Side-chain replacements in a minibinder against Multidrug-efflux transporter 1 regulator

The site on the bacterial Multidrug-efflux transporter 1 regulator posed a problem of mixed chemistry. Its helices and loops presented leucine, valine, phenylalanine and cysteine side chains alongside a lysine, a glutamate and several neutral polar groups. A binder had to cover the oily surface without stripping water from polar atoms that it could not pair.

Target sequence: MYRIGLFSKITKVTVKALRFYEEQGLLQPEYVDSINGYRYYSSTQLPQTFKIVSLRQCGFSIPEIRAVLLCPLS

Starting binder, 81 residues: MTRGERDVANVANFFRNYDKDVAALPEKPDKEEGARLIEEYKRLKEEYERQVAAGGIKDPKAFRKKMLRWALKLFRFLAEN

Folding the sequences together gives this model.
């Protein structure tokens, strides 16, 4: 498990962006500590994080990315 | 930059980001799905080129939706192959 600061460094996604992705329902932390409120992410979330980064580099908006990644297609 | 120029640039960025991934698809185990992904990508690129030649992307929202659906298929394929 990685605290949000380390996950930010690994992914090159700012802490502010990670908190925004949580607010937008795009990427949820694996665990939130009930005492100190720290967010923790797992290595299994790296593929989803890199998909978000890739699509953002193409100029897609957060709502567009959310619609594609979180609305499973049959 | 105008809105039309931004739409064209955004689609160009899409192809720049995925050209390398597409070039690697024939090396993946599932040859049939890999070939379908390559063909769909080529059709998107051909349509993009036709629209740019005709003055710009006619319906950017619809085109972007097709691109995103293709990208989802690519991501699923790469996770399974």
């Amino acid at each position: 498990m990685y605290r949000i600061g380390l996950f930010s460094k690994i992914t090159k996604v700012t802490v502010k962006a990670l908190r925004f992705y949580e607010e937008q329902g795009l990427l949820q932390p694996e665990y939130v500590d009930s005492i100190n409120g720290y967010r923790y992410y797992s290595s299994t979330q790296l593929p989803q994080t890199f998909k978000i980064v890739s699509l953002r580099q193409c100029g897609f908006s957060i709502p567009e990315i959310r619609a594609v990644l979180l609305c499973p297609l049959s | 930059m105008t809105r039309g120029e931004r739409d064209v640039a955004n689609v160009a960025n899409f192809f720049r980001n995925y050209d390398k991934d597409v070039a690697a698809l024939p090396e993946k185990p599932d040859k049939e799905e890999g070939a379908r992904l390559i063909e769909e990508y080529k059709r998107l690129k051909e349509e993009y080129e036709r629209q740019v030649a005709a003055g710009g992307i006619k319906d950017p929202k619809a085109f972007r939706k097709k691109m995103l659906r293709w990208a989802l298929k690519l991501f699923r394929f790469l996770a399974e192959n």

All structures and all changes in binding described here came from computation, with none measured by experiment.

The starting binder met the target through helix 1, which contributed F14 and Y18, and helix 3, which contributed R64, M67, L68, L72 and F75. Each trial altered the binder and was compared with the parent sequence, meaning the best design up to that point.

1. A71E+F75M changed two residues of helix 3. A71 had grazed target L55, while F75 had rested against target K51, L55 and L69. Computed binding went down, and the parent sequence was kept. The variant could not be placed reliably on the target. A charge beside leucine may have been costly, as may the loss of the aromatic ring.

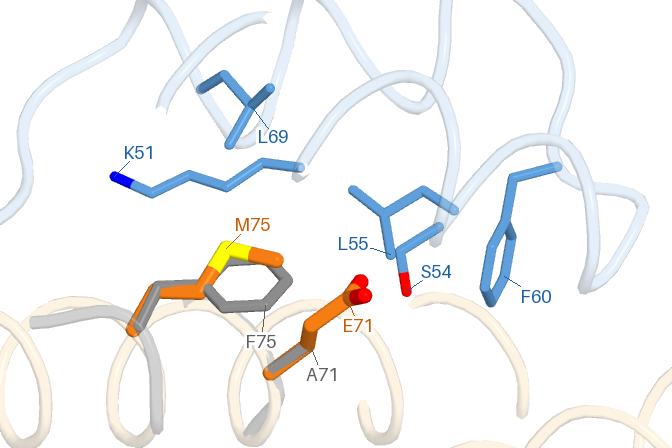
A71E+F75M is overlaid on the parent's pose near target K51, L55 and L69, with old side chains gray, new ones orange and target residues blue. Only one of the repeated predictions is pictured each time, with dashes for its possible hydrogen bonds; the text goes by what most predictions agree on, which may be fewer bonds.

2. F14I+Y18S removed two rings from helix 1, where F14 had contacted target C58 and F60 and Y18 had hydrogen-bonded to target S54. The calculation disfavored the pair and gave no dependable binding geometry. The smaller side chains probably covered less of the site, although their separate effects were unknown.

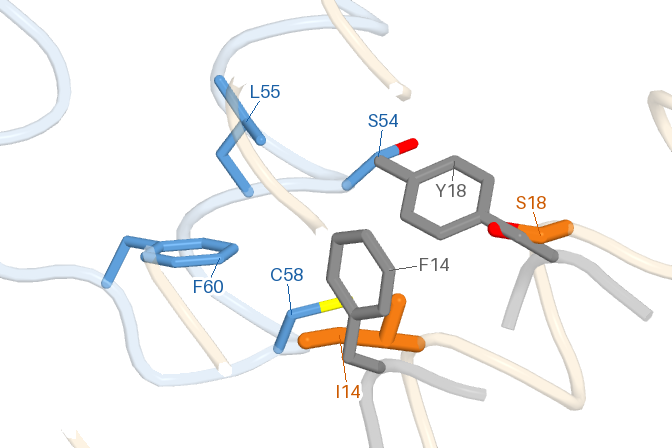
F14I+Y18S is shown with target S54, L55, C58 and F60.

3. F14M+R64N altered both contact helices. F14 had lain against target C58 and F60, and R64 had combined contact with target F60 and a salt bridge to target E64. Predicted binding was weaker, and the binder's position became uncertain. Asparagine is short and neutral, so losing the salt bridge was one plausible cause, and trading a rigid ring for flexible methionine was another.

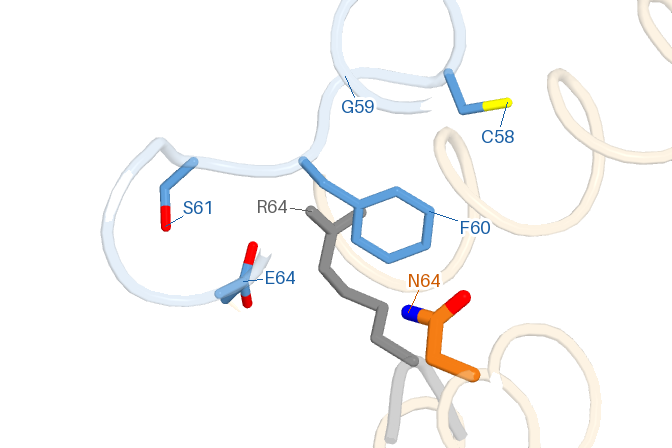
R64N is shown near target G59, F60 and E64.

4. N17V+F75E replaced a helix 1 asparagine that had only brushed target S54, Q57 and C58, together with the ring that had covered target K51, L55 and L69. The modelled interface improved, and this variant became the parent sequence. The binder shifted, bringing V17 against target K51 and S54, while E75 formed a salt bridge with target K51 and touched target V68 and L69. Binder D21 also paired with that lysine and binder A71 reached target V68, though binder Y18 lost its hydrogen bond. Better pairing of the lysine's charge may have helped, but neither replacement was tested alone.

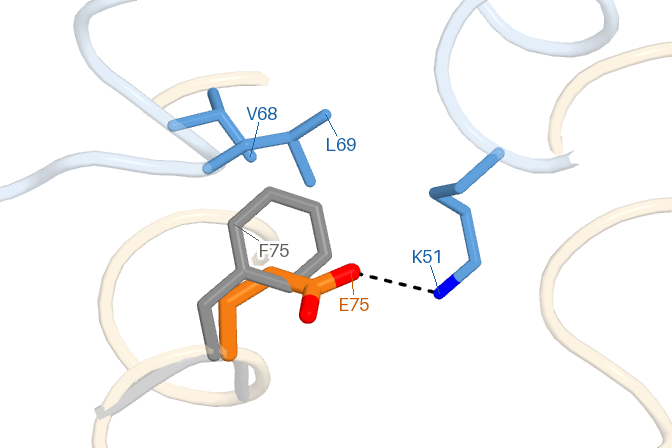
F75E is shown with target K51, V68 and L69, with the old binder overlaid on the new pose.

5. In N10W+R64V, the helix 1 residue N10 had touched target C58. R64 had hydrogen-bonded to the backbone of target G59 while also engaging target F60 and E64. Predicted affinity decreased sharply, and no trustworthy complex emerged. Valine could supply none of arginine's polar interactions, and tryptophan may have been too bulky for its position.

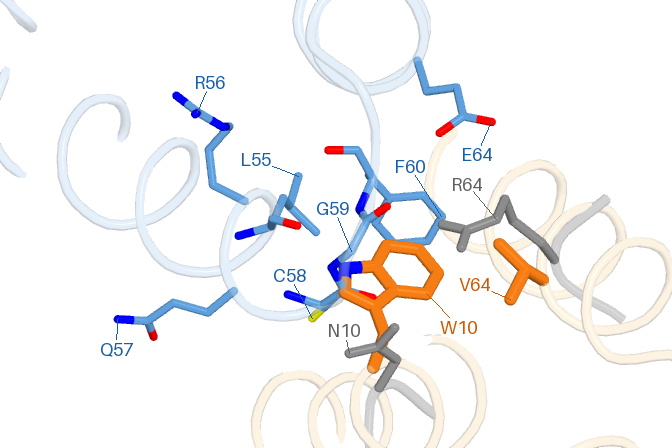
N10W+R64V is overlaid on the parent's pose near target C58, G59, F60 and E64.

6. N10H+F14R exchanged the asparagine next to target C58 and the phenylalanine next to target F60. The pair was strongly disfavored by the calculation, which left the new contacts unresolved. One likely difficulty was that arginine brought a charge to a hydrophobic contact, where shedding its surrounding water would be expensive.

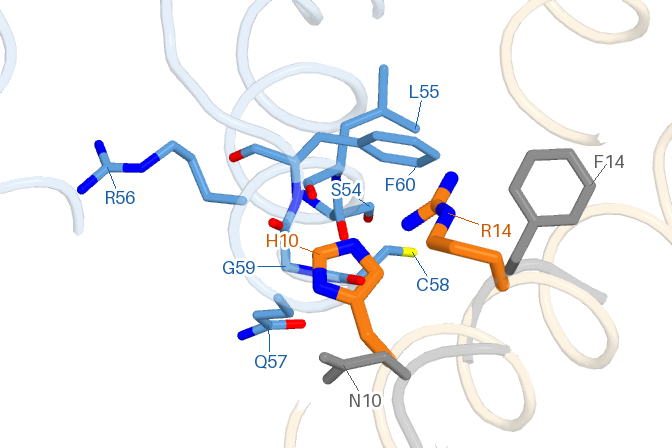
N10H+F14R is overlaid on the parent's pose near target Q57, C58 and F60.

7. L72W+E75T acted on helix 3. L72 had made only marginal contact with target A67 and V68, whereas E75 had paired with target K51 and touched target V68 and L69. Computed binding went up, and both replacements were carried forward. W72 settled against target V68, while T75 hydrogen-bonded to that valine's backbone and contacted target L69. The backbone bond, the added packing or both apparently outweighed the lost salt bridge.

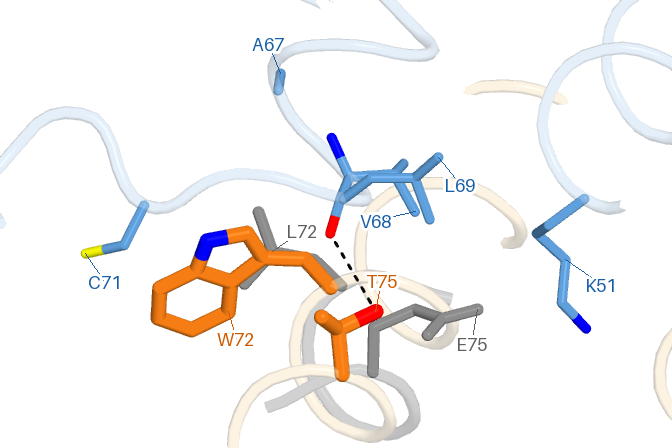
L72W+E75T is shown with target K51, A67, V68 and L69.

8. L68I+R76K made two conservative replacements in helix 3. L68 had nestled against target F60, E64 and V68, and R76 had scarcely reached target C71. The modelled interface deteriorated. I68 kept the same partners, K76 contacted target C71, and target V68 gained contact with binder T75 while losing binder W72. These small rearrangements offered no clear explanation.

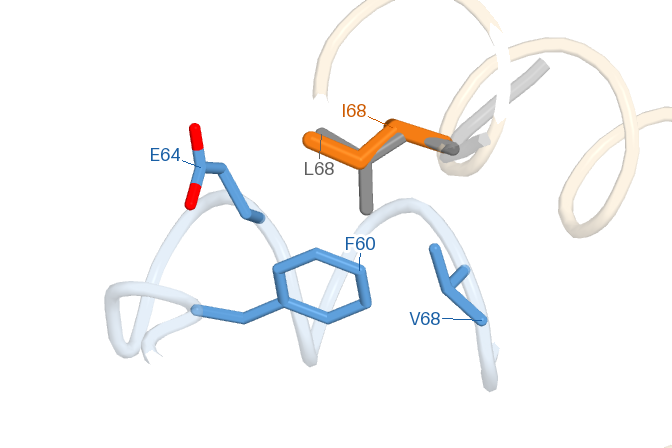
L68I is shown beside target F60, E64 and V68.

9. N10I+L68M changed the binder's asparagine beside target C58 and its leucine against target F60, E64 and V68. Predicted binding was much weaker, with no reliable arrangement of the two chains. Both new side chains were hydrophobic, which suggested that shape or polarity mattered at one or both positions and that oiliness alone was insufficient.

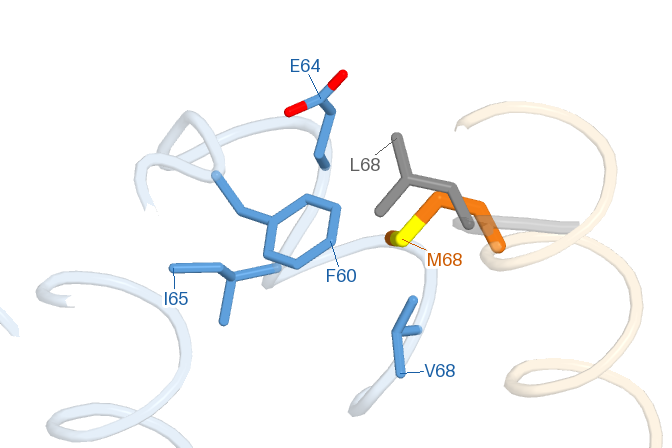
L68M is shown among target F60, E64, I65 and V68.

10. Y18F+A71E removed the hydroxyl from a tyrosine that had leaned on target L55 and put an acid in place of the alanine touching target V68. Computed binding went down steeply, and the geometry remained unsettled. As in trial 1, a carboxylate facing hydrophobic surface was a reasonable suspect, though in both cases it came with a second replacement.

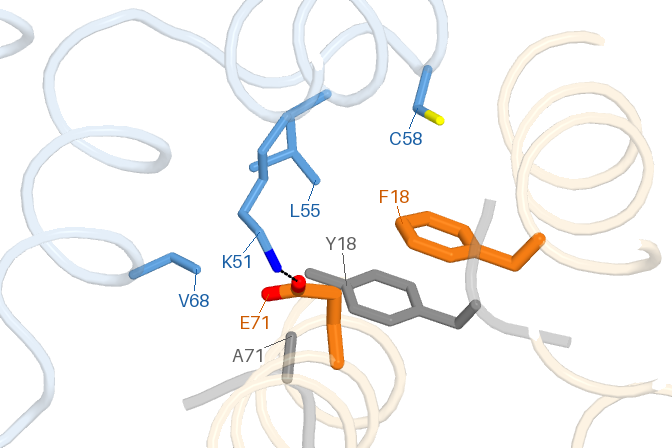
Y18F+A71E is shown with target K51, L55, C58 and V68.

11. D7F+W72L replaced a helix 1 aspartate that had no consistent target contact and restored leucine where tryptophan had met target V68. Predicted affinity increased, making this the parent sequence. F7 reached target C58, and L72 contacted target A67 and V68. Binder N10 and N13 left target C58 and hydrogen-bonded to target Q57, with N10 engaging its backbone, while binder F14 lost contact with target F60. Extending the interface along helix 1 probably contributed, and tryptophan appeared dispensable in this setting.

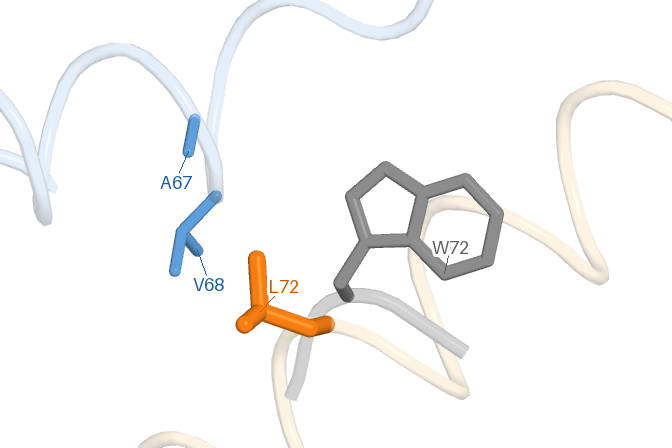
W72L is shown next to target A67 and V68.

12. D21S+L68K altered the helix 1 aspartate that had formed a salt bridge with target K51 and the leucine that had touched target F60 and E64. The calculation disfavored this variant. S21 hydrogen-bonded to target K51, and K68 stayed against target F60 while pairing with target E64. Binder N10 and T75 also gained contacts with target C58 and L69, respectively. The new salt bridge perhaps failed to repay the loss of the old one and the cost of a partly buried lysine.

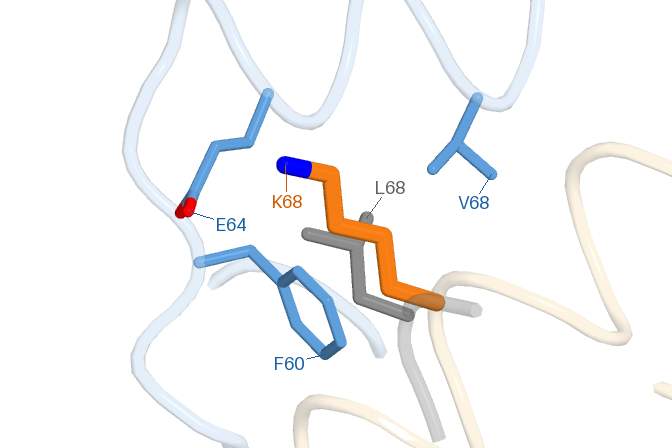
L68K is shown with target F60, E64 and V68.

13. Before R64K+T75F, R64 had lain along target G59 and F60, while T75 had hydrogen-bonded to the backbone of target V68 and touched target V68 and C71. The modelled interface deteriorated markedly. Yet K64 bonded to the backbone of target G59 and still met target F60, and F75 spread across target V68, L69, L70 and C71. The contacts did not readily explain so large a drop, although losing threonine's hydrogen bond or arginine's broad charged group may have mattered.

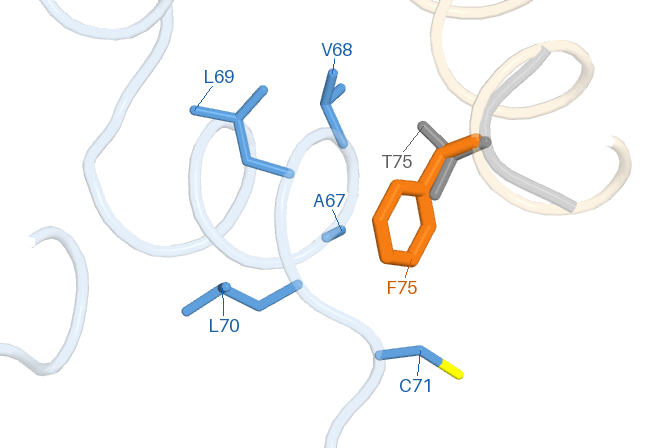
T75F is shown alongside target V68, L69, L70 and C71.

14. R64A+T75I shortened the side chain beside target G59 and F60 and replaced the threonine bonded to the backbone of target V68. A large decrease in predicted affinity followed, and the binder could not be positioned with confidence. Isoleucine is branched like threonine but lacks its hydroxyl, and alanine has little reach, so both interactions were probably compromised.

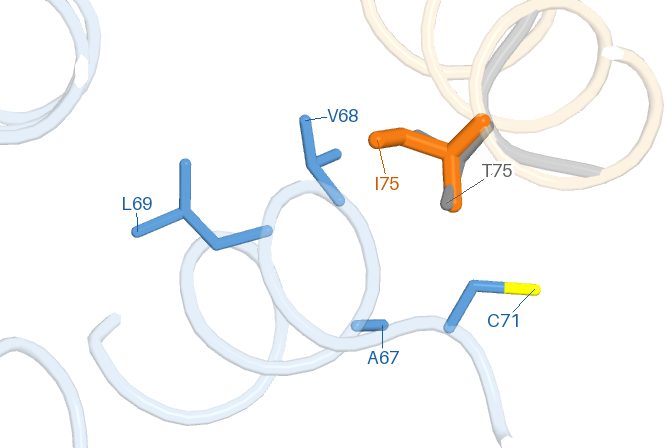
T75I is overlaid on the parent's pose near target V68, L69 and C71.

15. N13D+M67E introduced two acids. N13 on helix 1 had hydrogen-bonded to target Q57, and M67 on helix 3 had covered target C58 and F60. Predicted binding became far weaker, and no credible placement was found. Glutamate likely suited that nonpolar patch poorly, and aspartate lacked the hydrogen-bond donor of asparagine's side chain.

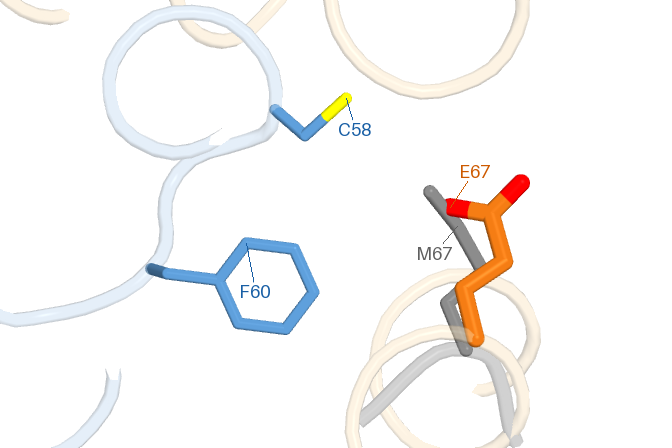
M67E is overlaid on the parent's pose beside target C58 and F60.

16. V11W+R64D enlarged a helix 1 valine that had skimmed target C58 and reversed the charge of the residue against target G59 and F60. The calculation heavily disfavored the combination and yielded no dependable contacts. Aspartate may have lost arginine's packing and been repelled by nearby target E64, while tryptophan may have added crowding.

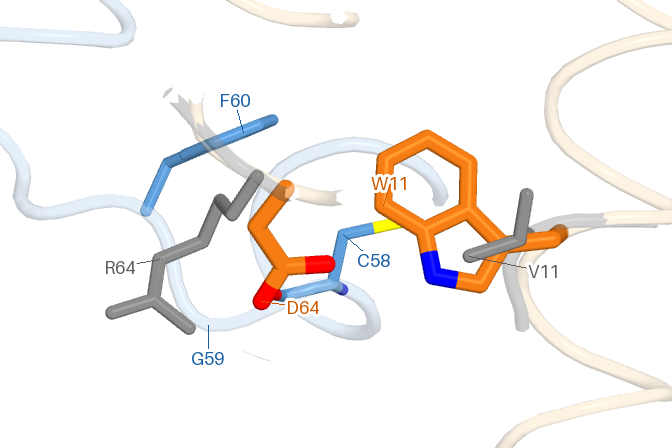
V11W+R64D is shown with target C58, G59 and F60.

17. N10S+V11Y changed neighbors on helix 1. N10 had touched target Q57 and hydrogen-bonded to its backbone, while V11 had made glancing contact with target C58. Computed binding went down. S10 preserved both interactions with the glutamine and Y11 rested on the cysteine, so the contacts left the decline unexplained.

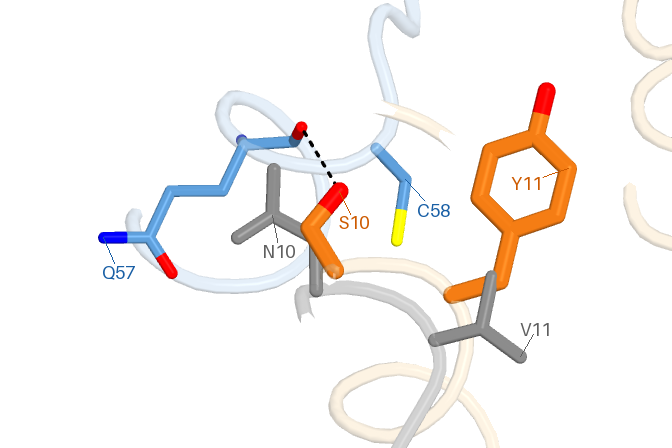
N10S+V11Y is shown beside target Q57 and C58.

18. A71L lengthened the helix 3 side chain that had touched target V68. Predicted binding was stronger, and the replacement entered the parent sequence. L71 retained that contact and also reached target F60, although binder N13 lost its hydrogen bond to target Q57. Because it was made alone, this replacement could be credited with the gain. Leucine probably filled hydrophobic space that alanine had left open.

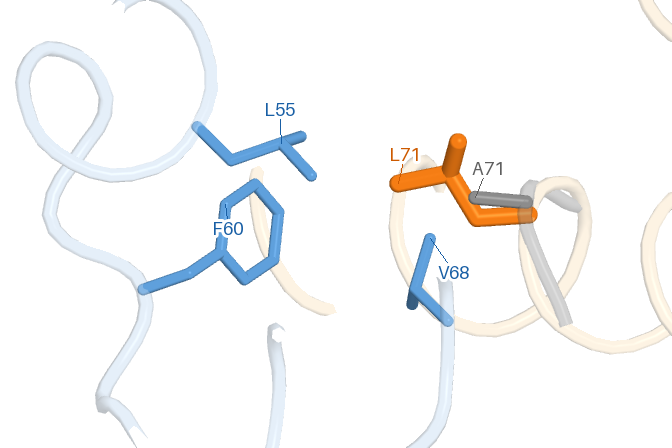
A71L is shown with target L55, F60 and V68.

19. V11L+F14D replaced the valine at the edge of target C58 and the phenylalanine that by then lay against target L55. The modelled interface deteriorated severely, and the binding geometry was uncertain. Putting a short, charged side chain where a ring had covered leucine seemed the likelier cause, though V11L could have contributed.

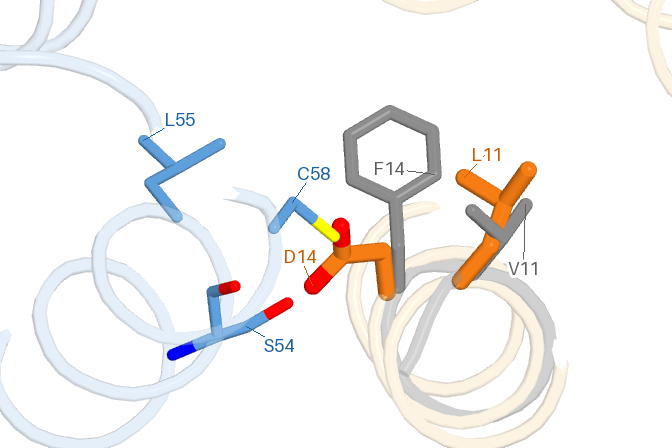
V11L+F14D is overlaid on the parent's pose near target S54, L55 and C58.

The best design overall came from trial 18, and its predicted binding was far stronger than that of the start. It carried D7F+N17V+A71L+F75T, with position 72 having returned to its original leucine.

Final binder sequence: MTRGERFVANVANFFRVYDKDVAALPEKPDKEEGARLIEEYKRLKEEYERQVAAGGIKDPKAFRKKMLRWLLKLTRFLAEN

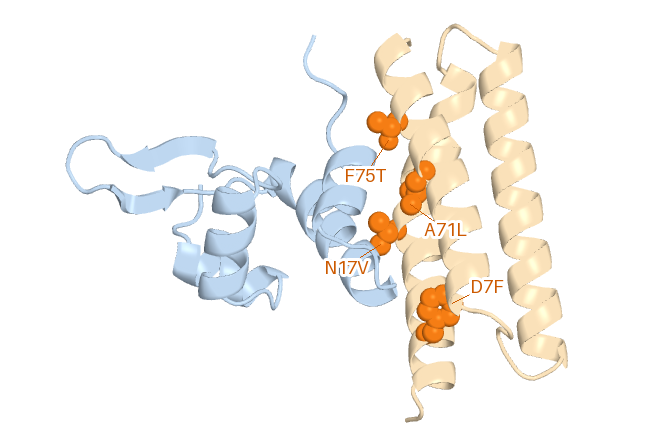
The whole final complex is shown with the target pale blue, the binder pale orange and the side chains that differ from the start as orange spheres.

The predictions favored a hydrophobic center built largely from helix 3. Binder M67, L68 and L71 gathered around target F60, and binder L71 and L72 covered target V68. Leucine at position 71 had the most direct support, since all other replacements were made in pairs. On helix 1, the favored design placed aromatic F7 against target C58 and F14 against target L55, with V17 and Y18 alongside target K51.

Around that center, the calculation favored polar side chains with specific partners. Binder D21 paired with target K51, while binder N10, R64 and T75 hydrogen-bonded to the target backbone at Q57, C58 and V68, respectively. Every variant that replaced binder N10, F14, Y18, R64 or L68 had weaker predicted binding, even when the replacement was conservative, although none of these effects was isolated.

The predictions argued against putting charges at binder positions 14, 67, 68 and 71, which faced nonpolar surface, and against shortening R64. Variants with large rings at binder positions 10 or 11 were also disfavored, and added contacts alone did not ensure a computed gain. The preferred pattern was closely fitted hydrophobic side chains over target L55, C58, F60 and V68, bordered by an acid for target K51 and hydrogen-bonding groups for the target's exposed backbone.